A helical minibinder against a tail assembly chaperone

The site on this tail assembly chaperone poses a problem of mixed chemistry. Its helices present aromatic and aliphatic side chains among charged and polar ones, so a binder has to cover nonpolar surface without stranding polar groups away from water or a partner.

Target sequence: MTNILKQFDTVGASNQGAWLHLQLPDNGGPAYLDEAQKKPLRLKIKGPDSDEWTAFQRKAAKKNQDELEEDDNASVDADLFARMTLDTENIPDESGEGTRGKSYDELYQLYLDYKDIRIQALRFVLKRSNFTQPQQSG

Starting 93-residue minibinder: MEKEKNEELIELVYQLIFYLRFLFRYGDDFIEDFKEFVKDSYEDYKDDEEMKKLIKALEEFVKDYKDGDNNEEDKEEILKLLEKALKELEKKQ

Folding the sequences together gives this model.
Amino acid sequence: MTNILKQFDTVGASNQGAWLHLQLPDNGGPAYLDEAQKKPLRLKIKGPDSDEWTAFQRKAAKKNQDELEEDDNASVDADLFARMTLDTENIPDESGEGTRGKSYDELYQLYLDYKDIRIQALRFVLKRSNFTQPQQSG
Amino acid sequence: MEKEKNEELIELVYQLIFYLRFLFRYGDDFIEDFKEFVKDSYEDYKDDEEMKKLIKALEEFVKDYKDGDNNEEDKEEILKLLEKALKELEKKQ
């Protein structure tokens, strides 16, 4: 019997994270490394009830207007999403010859360098339905 | 009950500030996500006169918003409106 109360454990679902399949910026289609579409570009990202997101939200709410200056925002967002990203799949490294791991430094640089990826991560985290624990089938 | 509704409204205003900050940060790449959030908030809170006024102000702000437009005074005004609403709700705690 499936315990329906698991659907209300939004903190657990957020901390487990969910896979974001990255979309190509020009057409919104899902991104793959290969033409056969066997290697999707994916990021496993924590949800909006995670500790990292909650702390960021509280800090953001306390900033005055001068502190909301745009110049440091890419590094702030990159730090946030690097801390929230639990895993990667088929994300190219800087050379394009290999793939990135899930270390903070590799993820920070990914999010810092690619505004579109930051925006996709942001959209993904903001949609709570991405982070519900599935009801077990009996 | 009024206390739990007040806490819900405080959370809504935090979310509105958060979405607005991302609109300022990402502009045209986020504007449709912002409009959708405001629309959903309006439907959820249309029976609350103070929240309805706040949400309608956001709808009017975003209607003419353009990335790169020099509307810094308008940005400051809408942020101050949200911050004022937050402070008033927190006083009721």

At the outset, binder helix 1 lays F18, F22 and Y26 against a patch that includes target W53, F56, I119 and L122, while helices 2 and 4 add further contacts. All structures and binding outcomes here are computed, not measured.

The first mutant carries Y to E at position 65 and, judged against the starting design, has improved predicted binding. Neither residue at this helix 3 position keeps a steady hold on the target. Elsewhere, binder Y14 gains packing against target Q57, and binder F22 against target D77, so the benefit may be indirect. This mutant becomes the working design.

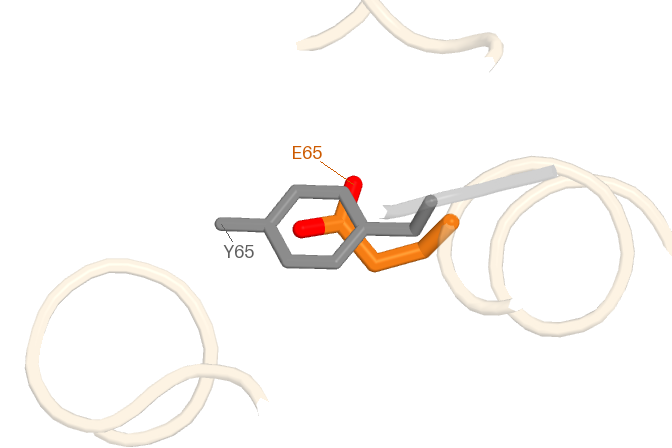
Y to E at position 65, with the old side chain gray and the new one orange; target residues, blue in other close-ups, are too distant to appear. Throughout, dashed lines are the polar contacts of just the one model drawn; the text counts only contacts that most of the models share.

The mutant with R to H at position 21 shows essentially unchanged predicted binding and is set aside. On helix 1, arginine rests against target A60 and L68, whereas histidine keeps only L68. The long, positively charged side chain therefore seems dispensable.

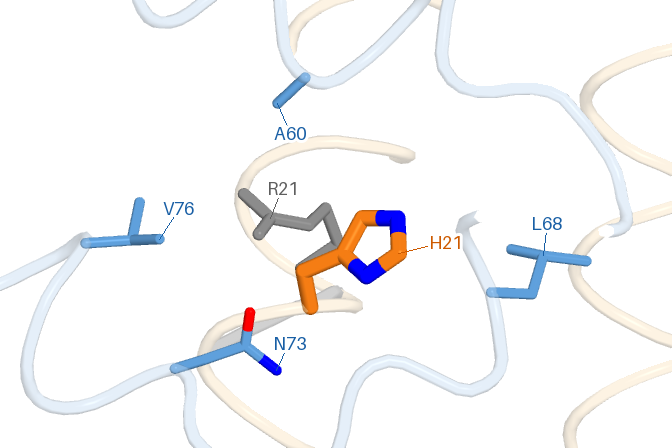
R to H at position 21, with target A60, L68, N73 and V76.

D to L at position 33 appears to impair binding in the model. This helix 2 aspartate lies against target R123 and forms a salt bridge with it, while the leucine mutant cannot be placed reliably. Leucine offers the arginine no countercharge, which probably accounts for the loss, and D33 stays.

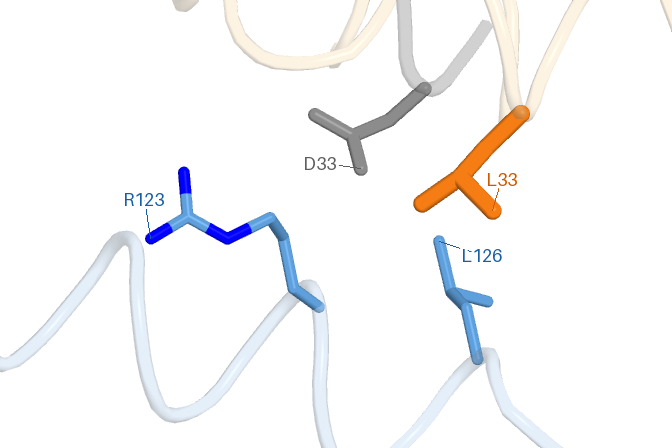
D to L at position 33, with target R123 and L126.

Checked in silico, F to Y at position 18 looks like a downgrade. The helix 1 phenylalanine nestles among target W53, F56, Q57 and A60, but with tyrosine the bound arrangement is uncertain. Only a hydroxyl is added, suggesting that this pocket lacks either room or a hydrogen-bond partner for it.

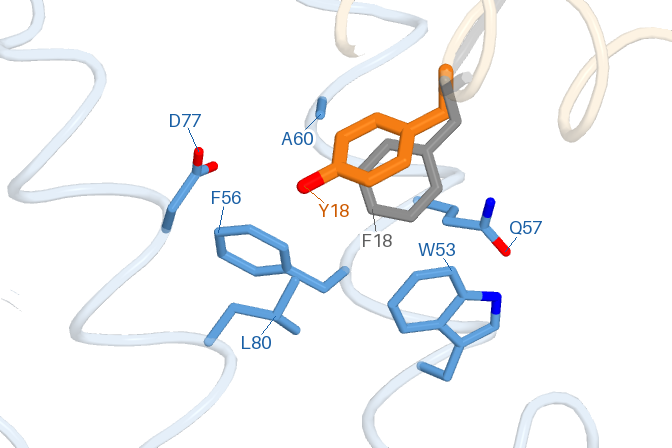
F to Y at position 18, with target W53, F56, Q57, A60, D77 and L80.

Judged against the working design, E to D at position 11 confers no appreciable change in predicted binding. The helix 1 glutamate hydrogen-bonds to target Q57 and pairs with target R58. The shorter aspartate keeps only the salt bridge, and packing is also lost from binder Y14 and Q15 to target Q57 and from binder I17 to target A61. These losses seem tolerable, but the replacement is not adopted.

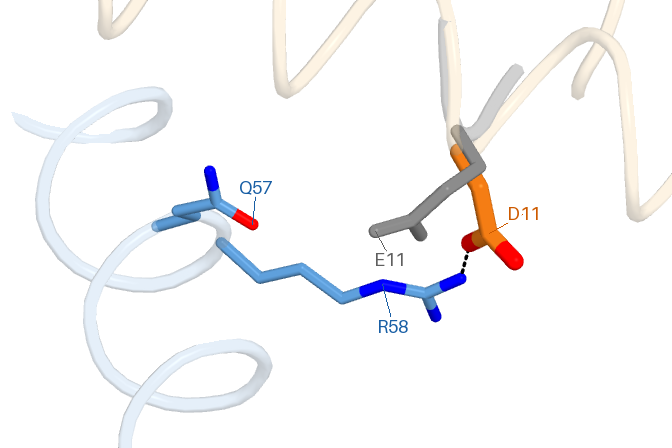
E to D at position 11, with target Q57 and R58.

The mutant with F to E at position 22 shows far poorer predicted binding. From helix 1, phenylalanine contacts target W53, D77 and L122, while glutamate yields no dependable placement. The replacement probably both removes nonpolar packing and brings a negative charge close to that of target D77.

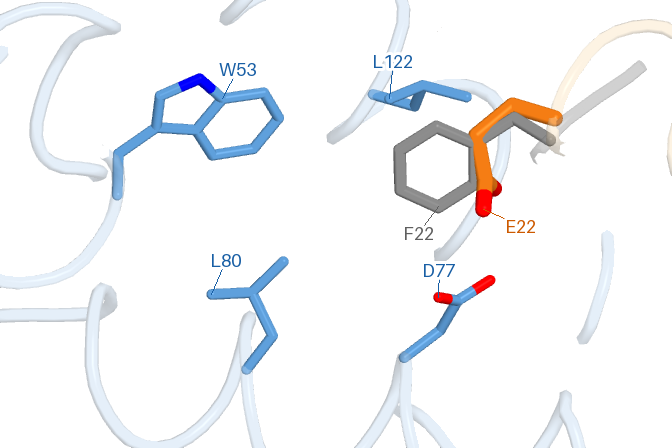
F to E at position 22, with target W53, D77, L80 and L122.

Y to N at position 14 appears to weaken modelled binding. The tyrosine on helix 1 spreads across target Q57, R58 and A61, whereas asparagine only grazes Q57 and A61. A short, neutral amide seems unable to reach enough of this target helix.

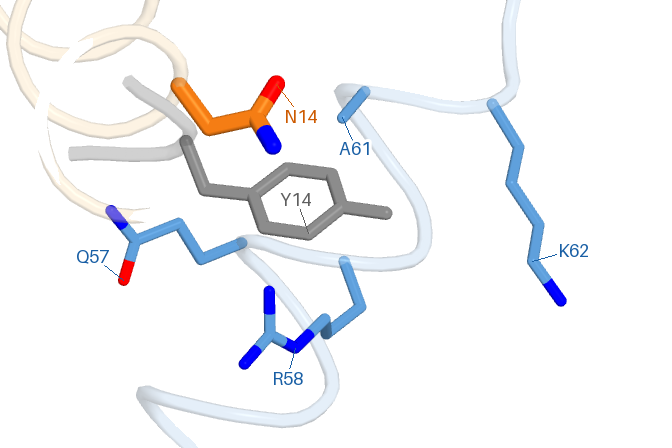
Y to N at position 14, with target Q57, R58, A61 and K62.

Assessed computationally, Y to N at position 26 looks like a step down. This helix 1 tyrosine hydrogen-bonds to target D77 and R118 while leaning on K115, I119 and L122. With asparagine, no well-defined binding geometry emerges. Although it can form hydrogen bonds, it presumably lacks the reach and the ring surface to do both jobs.

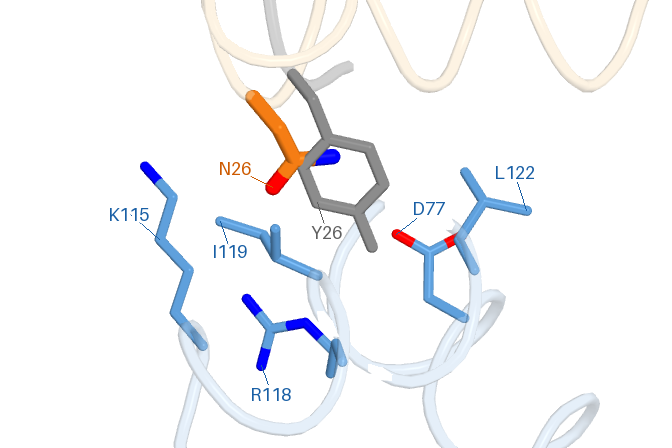
Y to N at position 26, with target D77, K115, R118, I119 and L122.

Relative to the working design, Q to E at position 15 confers diminished predicted binding. The helix 1 glutamine sits against target Q57, which glutamate hardly meets. Binder Y14, Y19 and R21 also lose their packing with target Q57, W53 and L68, respectively. Since the two side chains are similar in size, the new charge may be unsettling the fit of the helix.

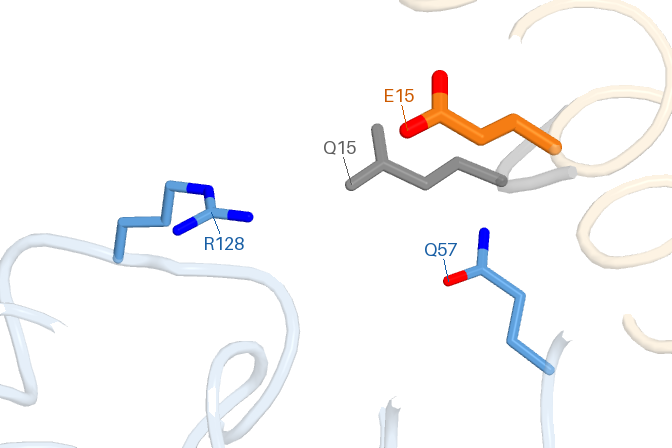
Q to E at position 15, with target Q57 and R128.

The mutant with R to K at position 21 shows about the same computed binding and is not kept. Lysine preserves the charge but trades arginine's packing against target A60 and L68 for glancing contact with A60 and A61. This suggests that arginine's packing contributes little.

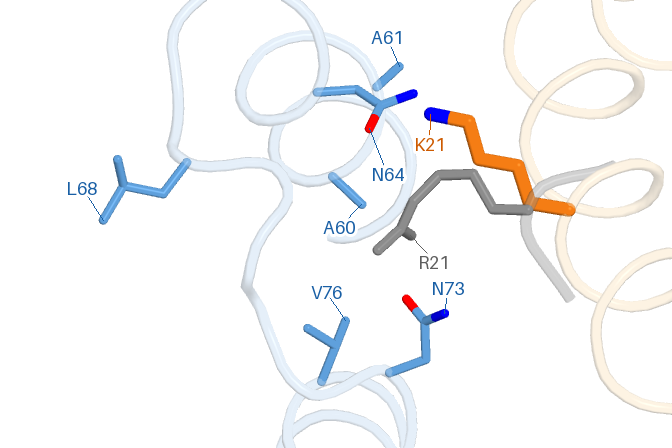
R to K at position 21, with target A60, A61, N64, L68, N73 and V76.

Y to I at position 19 appears to have little effect on predicted binding. Both side chains reach target W53 and L126 from helix 1, so an aliphatic group seems able to stand in for the ring. Binder Y14 loses its contact with target Q57, binder F22 its contact with target W53, and binder D29 its backbone hydrogen bond to target R123, without evident net cost. The working design retains tyrosine.

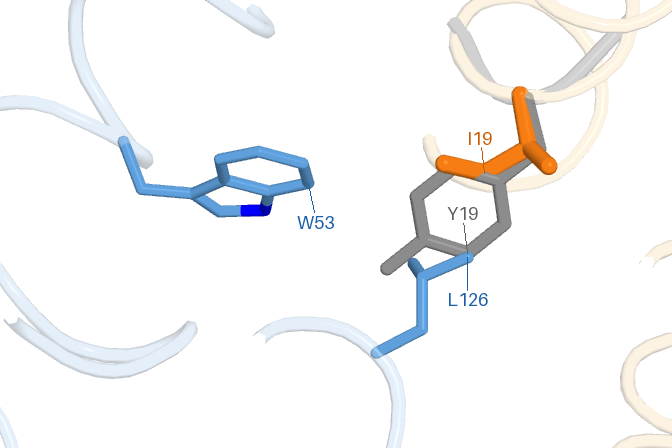
Y to I at position 19, with target W53 and L126.

Tested in silico, Q to Y at position 15 looks like a setback. Glutamine's contact with target Q57 gives way to a complex that cannot be modelled with confidence. The ring may be too bulky, and together with the glutamate result this points to a position sensitive to both size and charge.

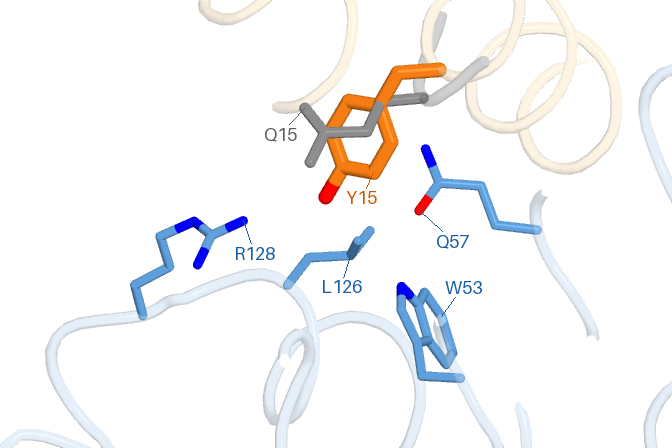
Q to Y at position 15, with target W53, Q57, L126 and R128.

Judged against the working design, R to Q at position 21 confers improved predicted binding. Glutamine preserves the packing with target A60 and L68 and adds a hydrogen bond to the backbone of A60. Arginine, histidine and lysine all lack that bond here, making it a plausible source of the gain. Q21 joins E65 in the working design.

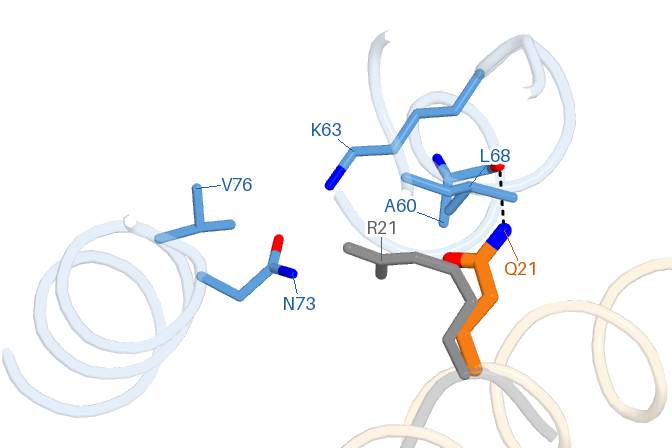
R to Q at position 21, with target A60, K63, L68, N73 and V76.

The mutant with E to Q at position 83 shows better predicted binding. On helix 4, glutamate only brushes target K63, whereas glutamine hydrogen-bonds to the backbone of target A61 and K63, where a helix runs into a loop. Unlike a carboxylate, an amide can donate hydrogen bonds as well as accept them, which may explain the fit. Binder L79 also gains contact with target N64, although binder Q15 and Y19 lose theirs with target Q57 and W53, respectively. The replacement is carried forward.

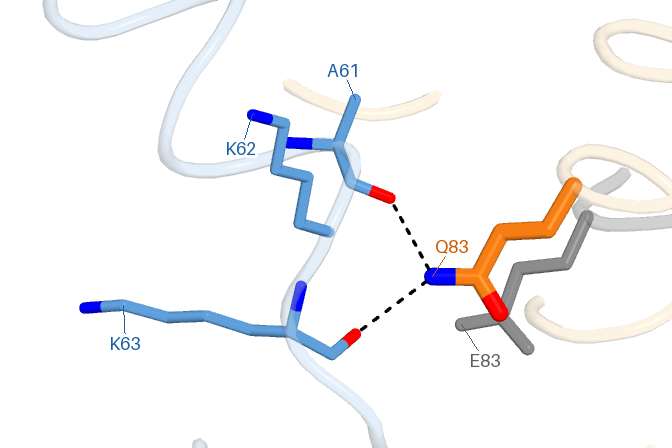
E to Q at position 83, with target A61, K62 and K63.

F to N at position 37 appears to impair modelled binding severely. The helix 2 phenylalanine has no persistent target contact, while in the mutant asparagine skims target L126 and binder E90 gains a salt bridge to target K62. These contacts do not explain the loss. One possibility is that the ring supports the binder's own fold.

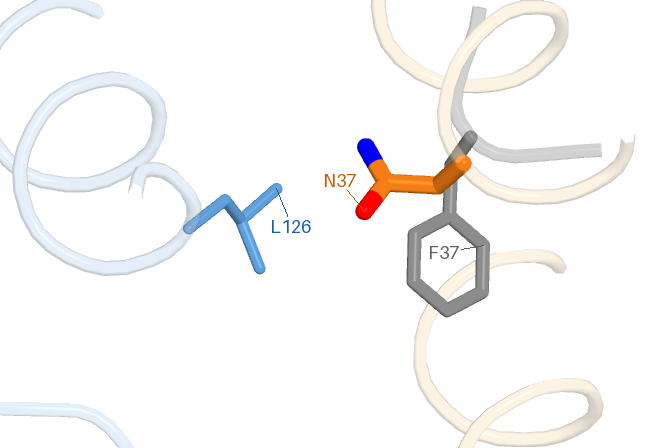
F to N at position 37, with target L126.

Checked in silico, Y to E at position 14 looks neutral and is not adopted. Glutamate gives up tyrosine's contact with target Q57 but still lies along R58 and A61, forming a salt bridge with R58. Binder E11 loses its own bridge to that arginine, while binder Q15 regains target Q57 and binder E90 pairs with target K62. Gains and losses seem to cancel, and glutamate's reach and charge may explain why it is tolerated where asparagine is not.

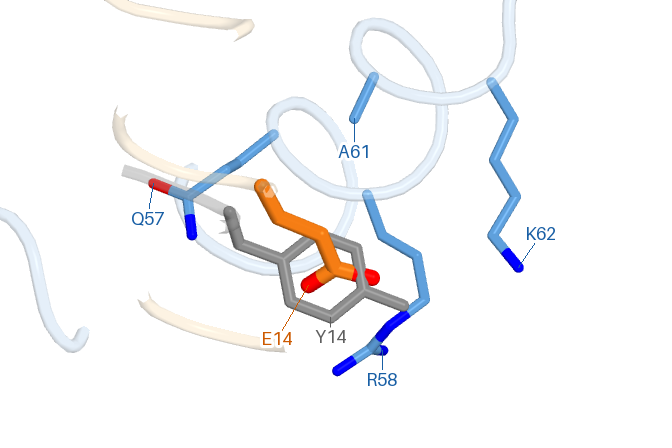
Y to E at position 14, with target Q57, R58, A61 and K62.

The best design overall combines Y to E at position 65, R to Q at position 21 and E to Q at position 83. Its predicted binding is far better than that of the starting design, and its interface is modelled with confidence.

Final sequence: MEKEKNEELIELVYQLIFYLQFLFRYGDDFIEDFKEFVKDSYEDYKDDEEMKKLIKALEEFVKDEKDGDNNEEDKEEILKLLQKALKELEKKQ

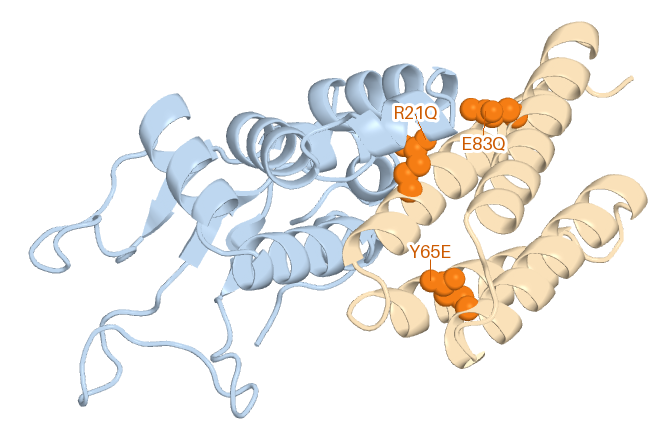
The final complex, with the target pale blue, the binder pale orange and side chains that differ from the start as orange spheres.

For this target, the predictions favor an aromatic core on binder helix 1: F18 against target W53 and F56, F22 against target W53 and L122, and Y26 combining ring packing with hydrogen bonds to target D77 and R118. Around it, they favor an acid at binder position 33 facing target R123, and glutamines at binder positions 21 and 83 that bond to the target backbone at A60, A61 and K63. Binder R25 pairs with target D77 and binder F30 covers target L122 and L126, though neither is tested by replacement. Binder position 11 accepts either acid, position 14 tyrosine or glutamate, and position 19 tyrosine or isoleucine. Binder F37 and E65 are preferred despite having no steady target contact.

In the binder, the predictions disfavor a hydroxyl on the ring at position 18, an acid at 22, leucine at 33, glutamate or tyrosine in place of Q15, and shrinking the aromatic residues at 14, 26 or 37 to asparagine. The largest predicted losses come from putting a charged or polar side chain in place of F22 or F37.